# Reading a nanobody interface with a DUF1540 protein

The target is a DUF1540 domain-containing protein from Eubacteriales, possibly just one domain of it.

Target sequence: MTRLECHVATCANNSDRLCCRPDIHVSGPSACASEQTCCSSYVQKRDSATDAVGYQSPNESMPIGCDAQNCVHNARGVCAADGIRMSGSDASTKRQTSCETFSSR

Starting nanobody: QVQLVESGGGLVQPGGSLRLSCVDSRSTFIFYAMNWYRQAPGKERELVAALYYNGDTEYADSVKGRFTISRDNAKNTVYLQMRDLKPEDTAVYYCNLEWDPGEPGNPWGQGTQVTVSS

Predicted structure:
Amino acid sequence: MTRLECHVATCANNSDRLCCRPDIHVSGPSACASEQTCCSSYVQKRDSATDAVGYQSPNESMPIGCDAQNCVHNARGVCAADGIRMSGSDASTKRQTSCETFSSR
Amino acid sequence: QVQLVESGGGLVQPGGSLRLSCVDSRSTFIFYAMNWYRQAPGKERELVAALYYNGDTEYADSVKGRFTISRDNAKNTVYLQMRDLKPEDTAVYYCNLEWDPGEPGNPWGQGTQVTVSS
């Protein structure tokens, strides 16, 4: 279980820097830096209602899957960090998000 | 709280086979490992097999080549296929998850009894 502080305010799952999903996935299989990672669970907010608008409770901590194998926190495909921060406050696509906590081996 | 339910145990003759099931009631989940343990009377609980989230597997030396751990993602179920069972495999078998290396994710359940007897 890893604390998640999410700064991606444009994500439909974001609520006051917390995430309403029960889990997230971080992509970056060839990543050597934070900018080469992203939250693949990102969903863009829209003016009209979506499934993501219906999420109820934000979660402070959750299991986080991650394929960034070069990250020191990656433990056999899950994040073993005590906490992570996602950046990309103005993201309009998942590729404009990043895991700030990524740390290469 | 994660609730894991073990099933599939029973009485079997030496050389026989059983398949144990560990069902997770969550619809989607991420974990570091799903583990099978066993505990024989008067002995400590021991790790038998591990399935890691990335698909890696590990086995105790005493069961290598006879036991196979696998996962059915559609059913949120982890299996332990046991072949060529021996009297020393007699134990209560438990499944348990890890959120992180060495961090247990659920309390121990009731387990499922496996008895290998002629």
């Amino acid at each position: 279980m890893t604390r998640l502080e999410c700064h991606v305010a444009t994500c439909a799952n974001n609520s006051d820097r917390l995430c309403c999903r029960p889990d997230i996935h971080v992509s970056g299989p060839s990543a050597c830096a934070s900018e080469q990672t992203c939250c693949s669970s990102y969903v863009q907010k829209r003016d009209s209602a979506t499934d993501a608008v219906g999420y109820q409770s934000p979660n402070e901590s959750m299991p986080i899957g991650c394929d960034a194998q070069n990250c020191v926190h990656n433990a056999r495909g899950v994040c073993a960090a005590d906490g992570i921060r996602m950046s990309g406050s103005d993201a309009s696509t998942k590729r404009q998000t990043s895991c700030e906590t990524f740390s290469s081996r | 709280q994660v609730q894991l339910v073990e099933s599939g145990g029973g009485l079997v003759q030496p050389g026989g086979s059983l398949r144990l099931s560990c069902v997770d009631s969550r619809s989607t989940f991420i974990f570091y490992a799903m583990n099978w343990y066993r505990q024989a009377p008067g002995k400590e609980r021991e790790l038998v097999a591990a399935l890691y989230y990335n698909g890696d597997t590990e086995y105790a030396d005493s069961v290598k080549g006879r036991f196979t751990i696998s996962r059915d993602n559609a059913k949120n179920t982890v299996y332990l296929q046991m072949r060529d069972l021996k009297p020393e495999d007699t134990a209560v078998y438990y499944c348990n998850l890890e959120w992180d290396p060495g961090e247990p994710g659920n309390p121990w359940g009731q387990g499922t009894q496996v008895t290998v007897s002629s």

The site combines short strands with loops, including the target's N-terminal Met1, Pro63 to Gly65, and Ala75 to Val78. Structures and binding effects here are computed predictions, with no experimental measurement behind them.

Numbering is sequential along each chain, without an antibody scheme. Substituted residues belong to the binder, and their contact partners to the target. Each variant is compared with the baseline, the best design so far.

## Y32M, Y53H

Q: Tyr32 in CDR1 touches target Ala75, Arg76 and Val78; Tyr53 in CDR2 touches Gly77 and Val78. Is this variant better, worse or the same?

A: Far worse, by prediction, with no reliable pose. Both tyrosine rings may be needed to cover this loop, though their effects cannot be separated.

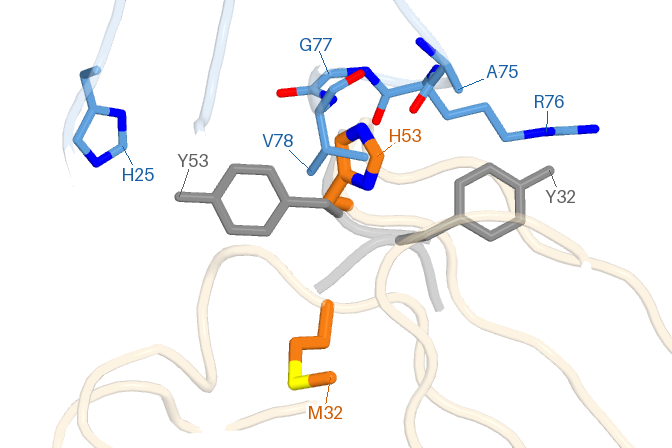
Y32M and Y53H near target Ala75 to Val78, with old side chains gray, new ones orange and target residues blue. The close-ups each come from a single predicted structure, whose polar contacts are dashed; the text follows the consensus of the predictions, so the two can differ.

## Y52K, N54R, D100E

Q: Tyr52 and Asn54 contact target Arg76, Asn54 through a backbone hydrogen bond; Asp100 in CDR3 bonds to Met1's backbone. Do these substitutions improve, impair or maintain binding?

A: They likely impair it severely, leaving the placement uncertain. Two new positive charges could repel Arg76.

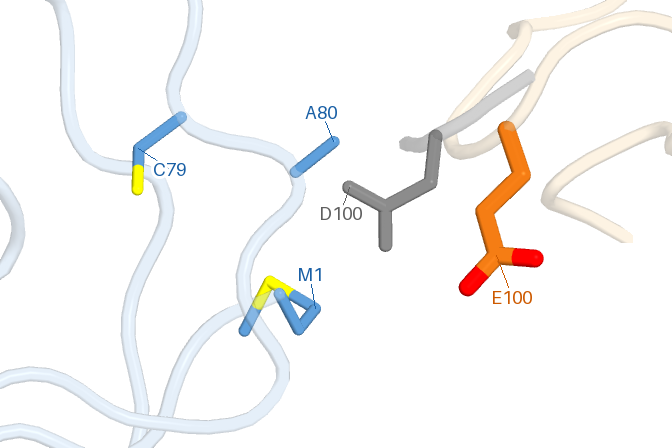
D100E near target Met1, Cys79 and Ala80.

## Y52Q, W99F, D100V

Q: Tyr52 meets target Arg76, Trp99 covers Met1 and Pro63, and Asp100 hydrogen-bonds to Met1. How does this variant compare?

A: It probably falls far below the baseline. No dependable complex emerges, perhaps because glutamine offers Arg76 no ring and valine's side chain cannot hydrogen-bond.

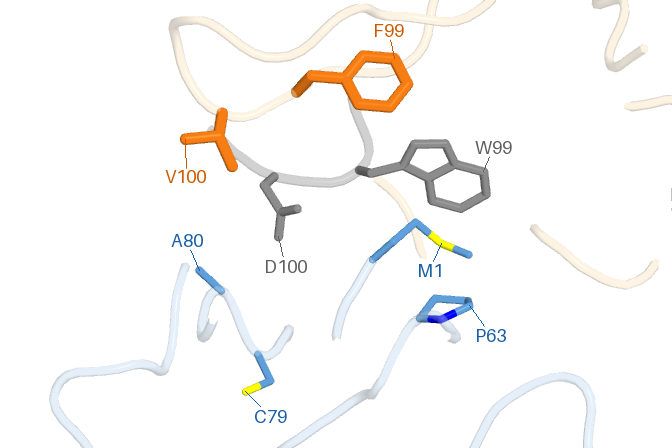
W99F and D100V near target Met1, Pro63 and Ala80.

## I30F, F31H, Y53M

Q: Ile30 nestles against target Asp23, His25, Pro63 to Gly65 and Val78. Phe31 grazes Val78, and Tyr53 meets Gly77 and Val78. Would you expect these substitutions to help?

A: No, they should greatly hinder engagement, and the pose is unresolved. Phenylalanine may be too bulky for Ile30's niche.

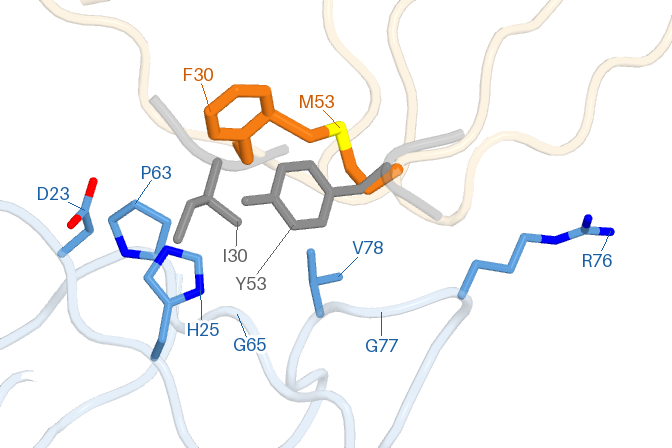
I30F and Y53M near target Asp23, His25, Pro63 and Val78.

## S27A, W99L, D100R

Q: Ser27 has no lasting contact, Trp99 covers target Met1 and Pro63, and Asp100 bonds to Met1. Do these substitutions weaken binding?

A: No, predicted binding strengthens, and this becomes the baseline. Arg100 hydrogen-bonds to the backbones of Met1, Ala80 and Ala81 and forms a salt bridge with Asp82. Leu99 keeps only Met1, and Ala27 makes no steady contact. Binder Glu103 gains a bond to Met1's backbone, while Tyr32 loses Val78. Arginine's reach and charge plausibly explain the gain, though no substitution is tested alone.

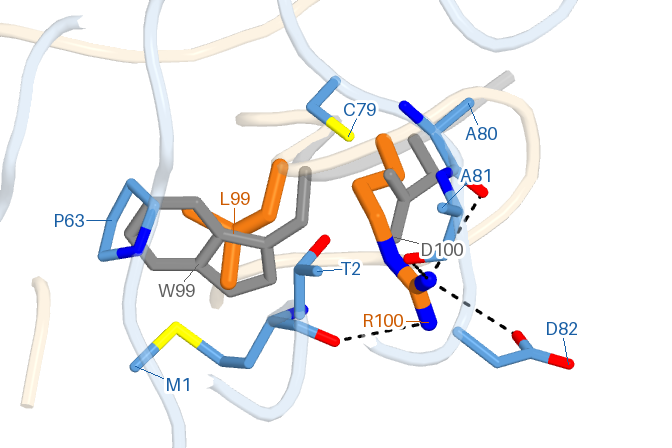
D100R and W99L near target Met1, Ala80, Ala81 and Asp82.

## Y32S, Y53Q, L99T

Q: Tyr32 and Tyr53 together cover target Ala75 to Val78, and Leu99 touches Met1. Is this a gain-of-affinity variant?

A: No, predicted affinity drops sharply, with no trustworthy pose. Smaller polar side chains probably sacrifice nonpolar packing.

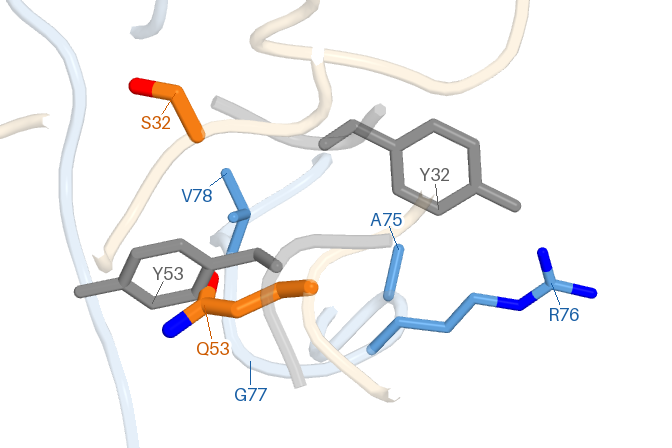
Y53Q and Y32S near target Ala75 to Val78.

## E58W, P101V, E103F

Q: Glu58 forms a salt bridge with target Arg76, Pro101 touches Ala75 and Ala80, and Glu103 bonds to Met1. Better, worse or the same?

A: Far worse in the model, which cannot place the binder reliably. Losing both carboxylates and proline's rigidity could each contribute.

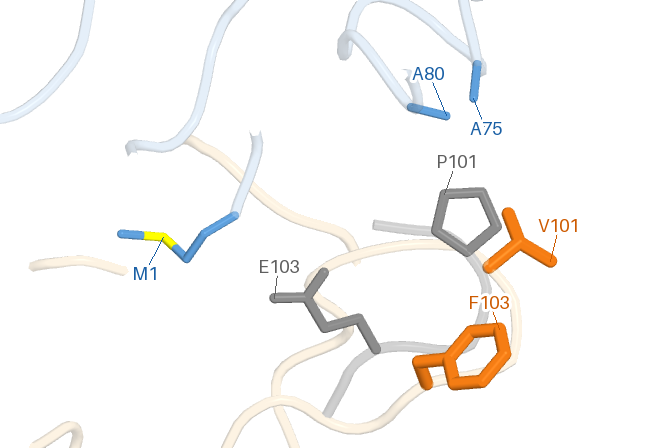
P101V and E103F near target Met1, Ala75 and Ala80.

## T28S, F31A

Q: Thr28 has no steady partner, and Phe31 only brushes target Val78. Do these substitutions improve, impair or maintain binding?

A: They likely improve it, and both join the baseline. Ser28 rests against Pro22 and Asp23 and hydrogen-bonds to Asp23, while Ala31 still brushes Val78. Trimming these side chains may let CDR1 settle closer, but the credit cannot be divided.

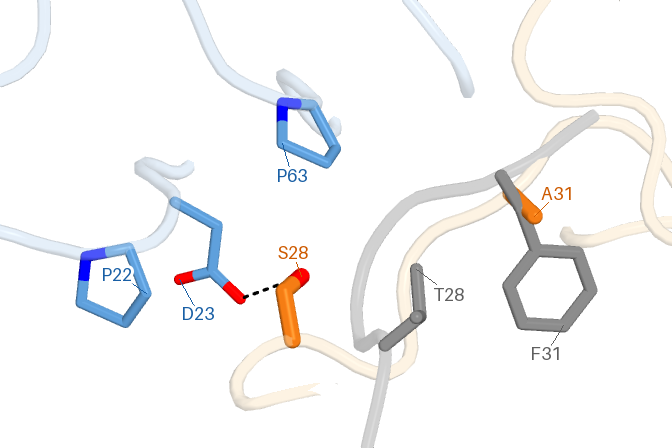
T28S and F31A near target Pro22, Asp23 and Pro63.

## Y32I, Y53E

Q: Tyr32 lies against target Ala75 and Arg76, and Tyr53 against Gly77 and Val78. How does this variant compare?

A: It probably underperforms badly, and its position is uncertain. Isoleucine lacks a flat ring, and glutamate likely suits the nonpolar patch poorly.

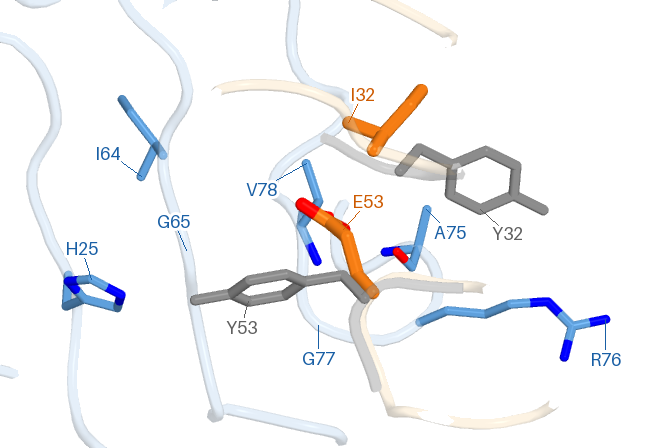
Y53E and Y32I near target Ala75 to Val78.

## Y53I, E58D

Q: Tyr53 covers target Gly77 and Val78, and Glu58 pairs with Arg76. Should these substitutions help?

A: No, they should hinder engagement greatly; no convincing pose appears. Retaining hydrophobicity and charge seems insufficient, so ring shape or side-chain reach may matter.

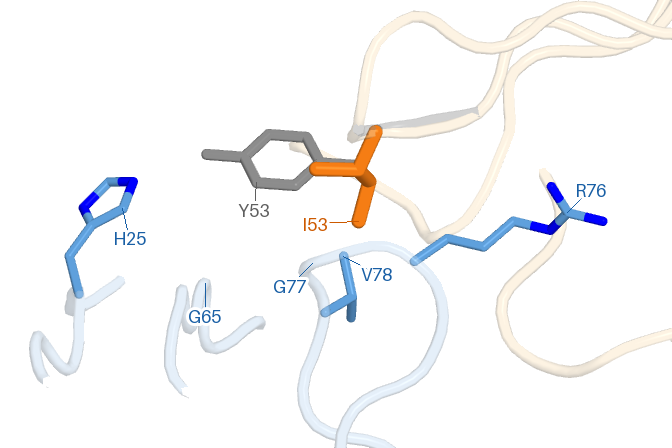
Y53I near target Gly77 and Val78.

## R26K, Y32F, Y52R

Q: Arg26 grazes target Pro63, Tyr32 meets Ala75 and Arg76, and Tyr52 meets Arg76. Do these substitutions weaken binding?

A: Yes, greatly, according to a prediction that leaves the pose unsettled. Arg52 could repel Arg76, though the milder substitutions may also contribute.

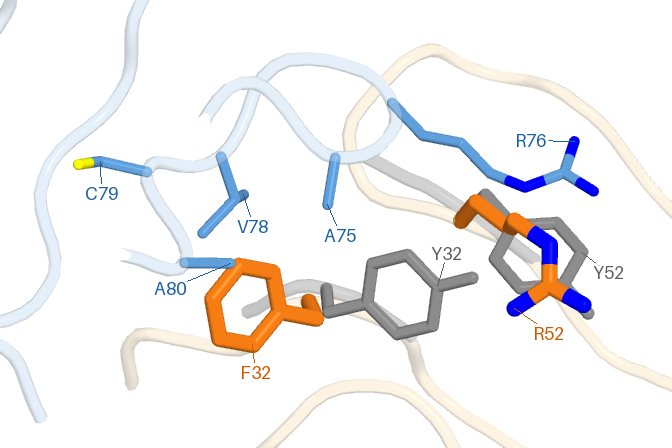
Y32F and Y52R near target Ala75, Arg76 and Val78.

## R100L, P101F

Q: Arg100 links target Met1, Ala80, Ala81 and Asp82, while Pro101 touches Ala75. Does this variant gain affinity?

A: No, a large loss is predicted, without a reliable complex. Leucine cannot supply arginine's hydrogen bonds or salt bridge, and phenylalanine may crowd the loop.

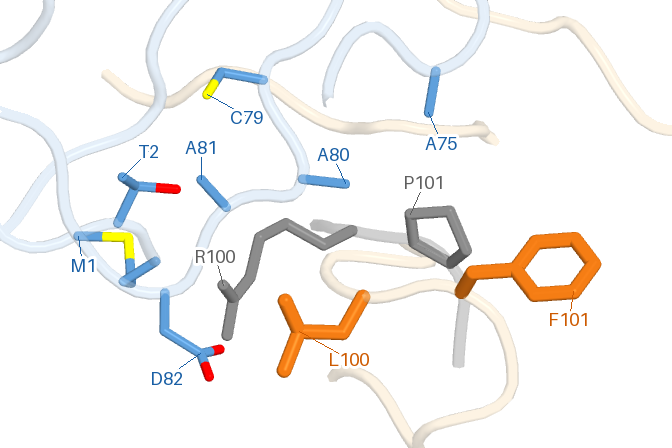
R100L and P101F near target Met1, Ala75, Ala80 and Asp82.

## Y32N, E58L, L99F

Q: Tyr32 touches target Ala75 and Arg76, Glu58 pairs with Arg76, and Leu99 meets Met1. Better, worse or the same?

A: Predicted to be far worse, with the docking in doubt. Arg76 would lose both a ring and a countercharge, a plausible cause.

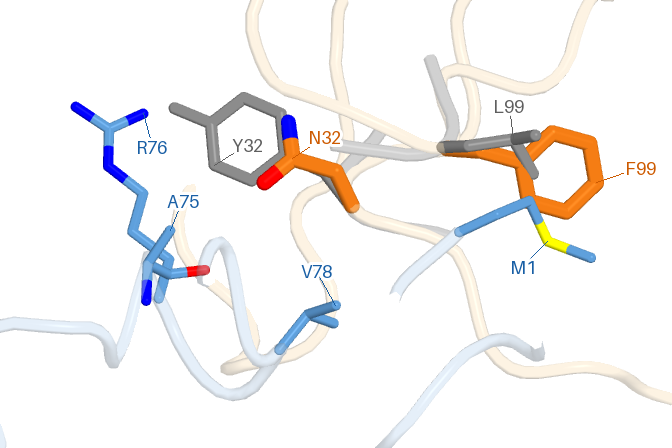
Y32N and L99F near target Met1, Ala75 and Arg76.

## R26G, A31P, Y53F

Q: Arg26 and Ala31 lightly contact target Pro63 and Val78 respectively; Tyr53 covers Gly77 and Val78. Is binding improved, impaired or maintained?

A: Likely much impaired, with no dependable pose. The baseline contacts explain little here; glycine and proline may reshape CDR1.

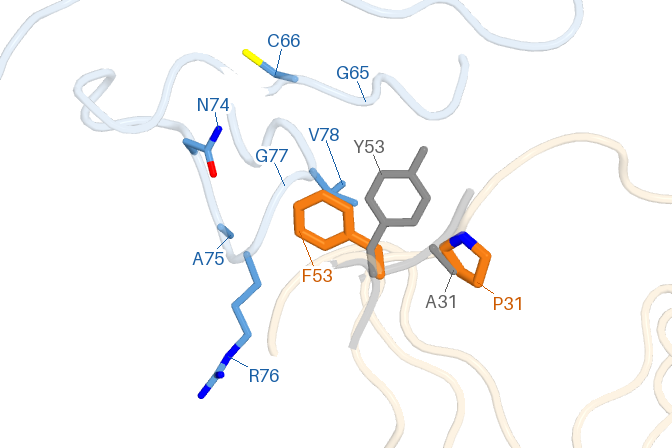
Y53F and A31P near target Gly65, Gly77 and Val78.

## A27G, F29I, Y53F

Q: Ala27 now touches target Pro22, Phe29 grazes Asp23, and Tyr53 covers Gly77 and Val78. How does this variant compare?

A: It probably underperforms the baseline. Phe53 keeps both contacts, but Gly27 and Ile29 have no steady partners, and binder Ser28 loses Pro22. A loosened CDR1 seems the likelier cause. Since Phe53 permits a pose here, the previous variant's larger loss probably involves R26G or A31P.

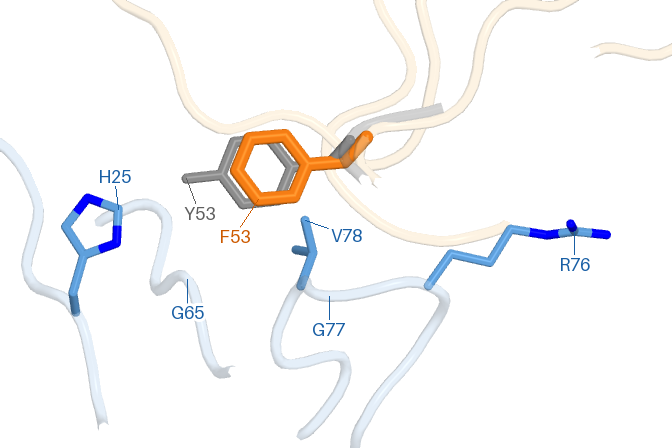
Y53F near target Gly77 and Val78.

## D56Q, L99I

Q: Asp56 forms a salt bridge with target Arg76, and Leu99 touches Met1. Would you expect these substitutions to help?

A: No, they should hinder engagement severely, and the placement is unreliable. Neutral glutamine cannot form the salt bridge, and isoleucine's branching may fit Met1 less well.

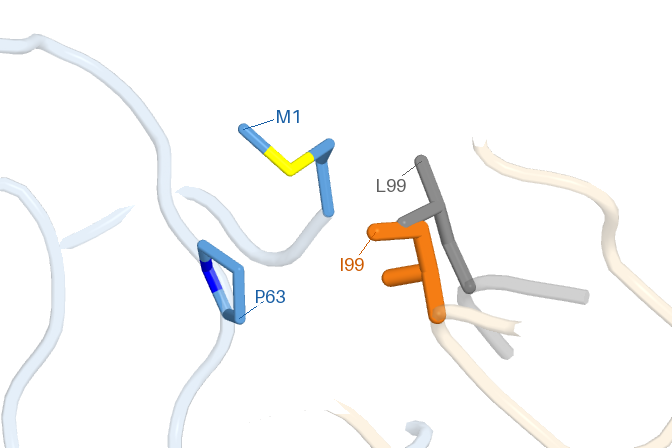
L99I near target Met1 and Pro63.

## The resulting design

The best design carries S27A, T28S, F31A, W99L and D100R. It is predicted to bind far better than the start, with a confidently modelled interface.

Final sequence: QVQLVESGGGLVQPGGSLRLSCVDSRASFIAYAMNWYRQAPGKERELVAALYYNGDTEYADSVKGRFTISRDNAKNTVYLQMRDLKPEDTAVYYCNLELRPGEPGNPWGQGTQVTVSS

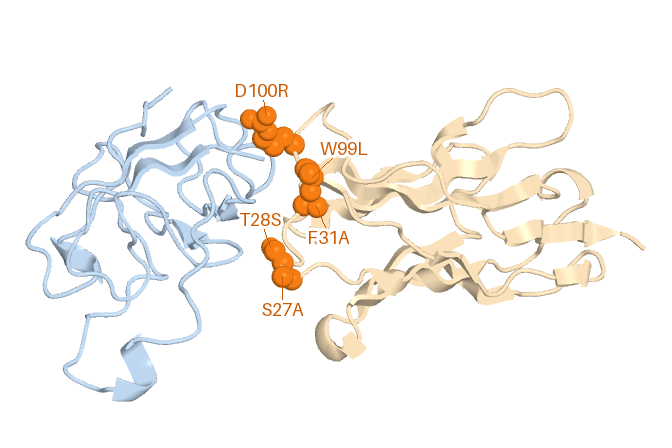
The final complex, with the target pale blue, the binder pale orange and substituted side chains as orange spheres.

## What this target wants

The predictions favor surrounding target Arg76 with binder Tyr32, Tyr52, Asn54 and the acidic Asp56 and Glu58. They favor an aromatic ring at binder position 53 over Gly77 and Val78, and a branched aliphatic Ile30 against Asp23 and Pro63 to Gly65.

In CDR3, they favor a long, positive Arg100 reaching target backbone and Asp82, with Leu99 and Glu103 at Met1 and Pro101 at Ala75. In CDR1, they favor small residues: Ala27 by Pro22, Ser28 bonding to Asp23, and Ala31.

They argue against positive charge beside Arg76, removing its acidic partners, stripping the aromatic rings, and adding glycine or proline to CDR1. Because every variant combines substitutions, each single-position preference remains an inference.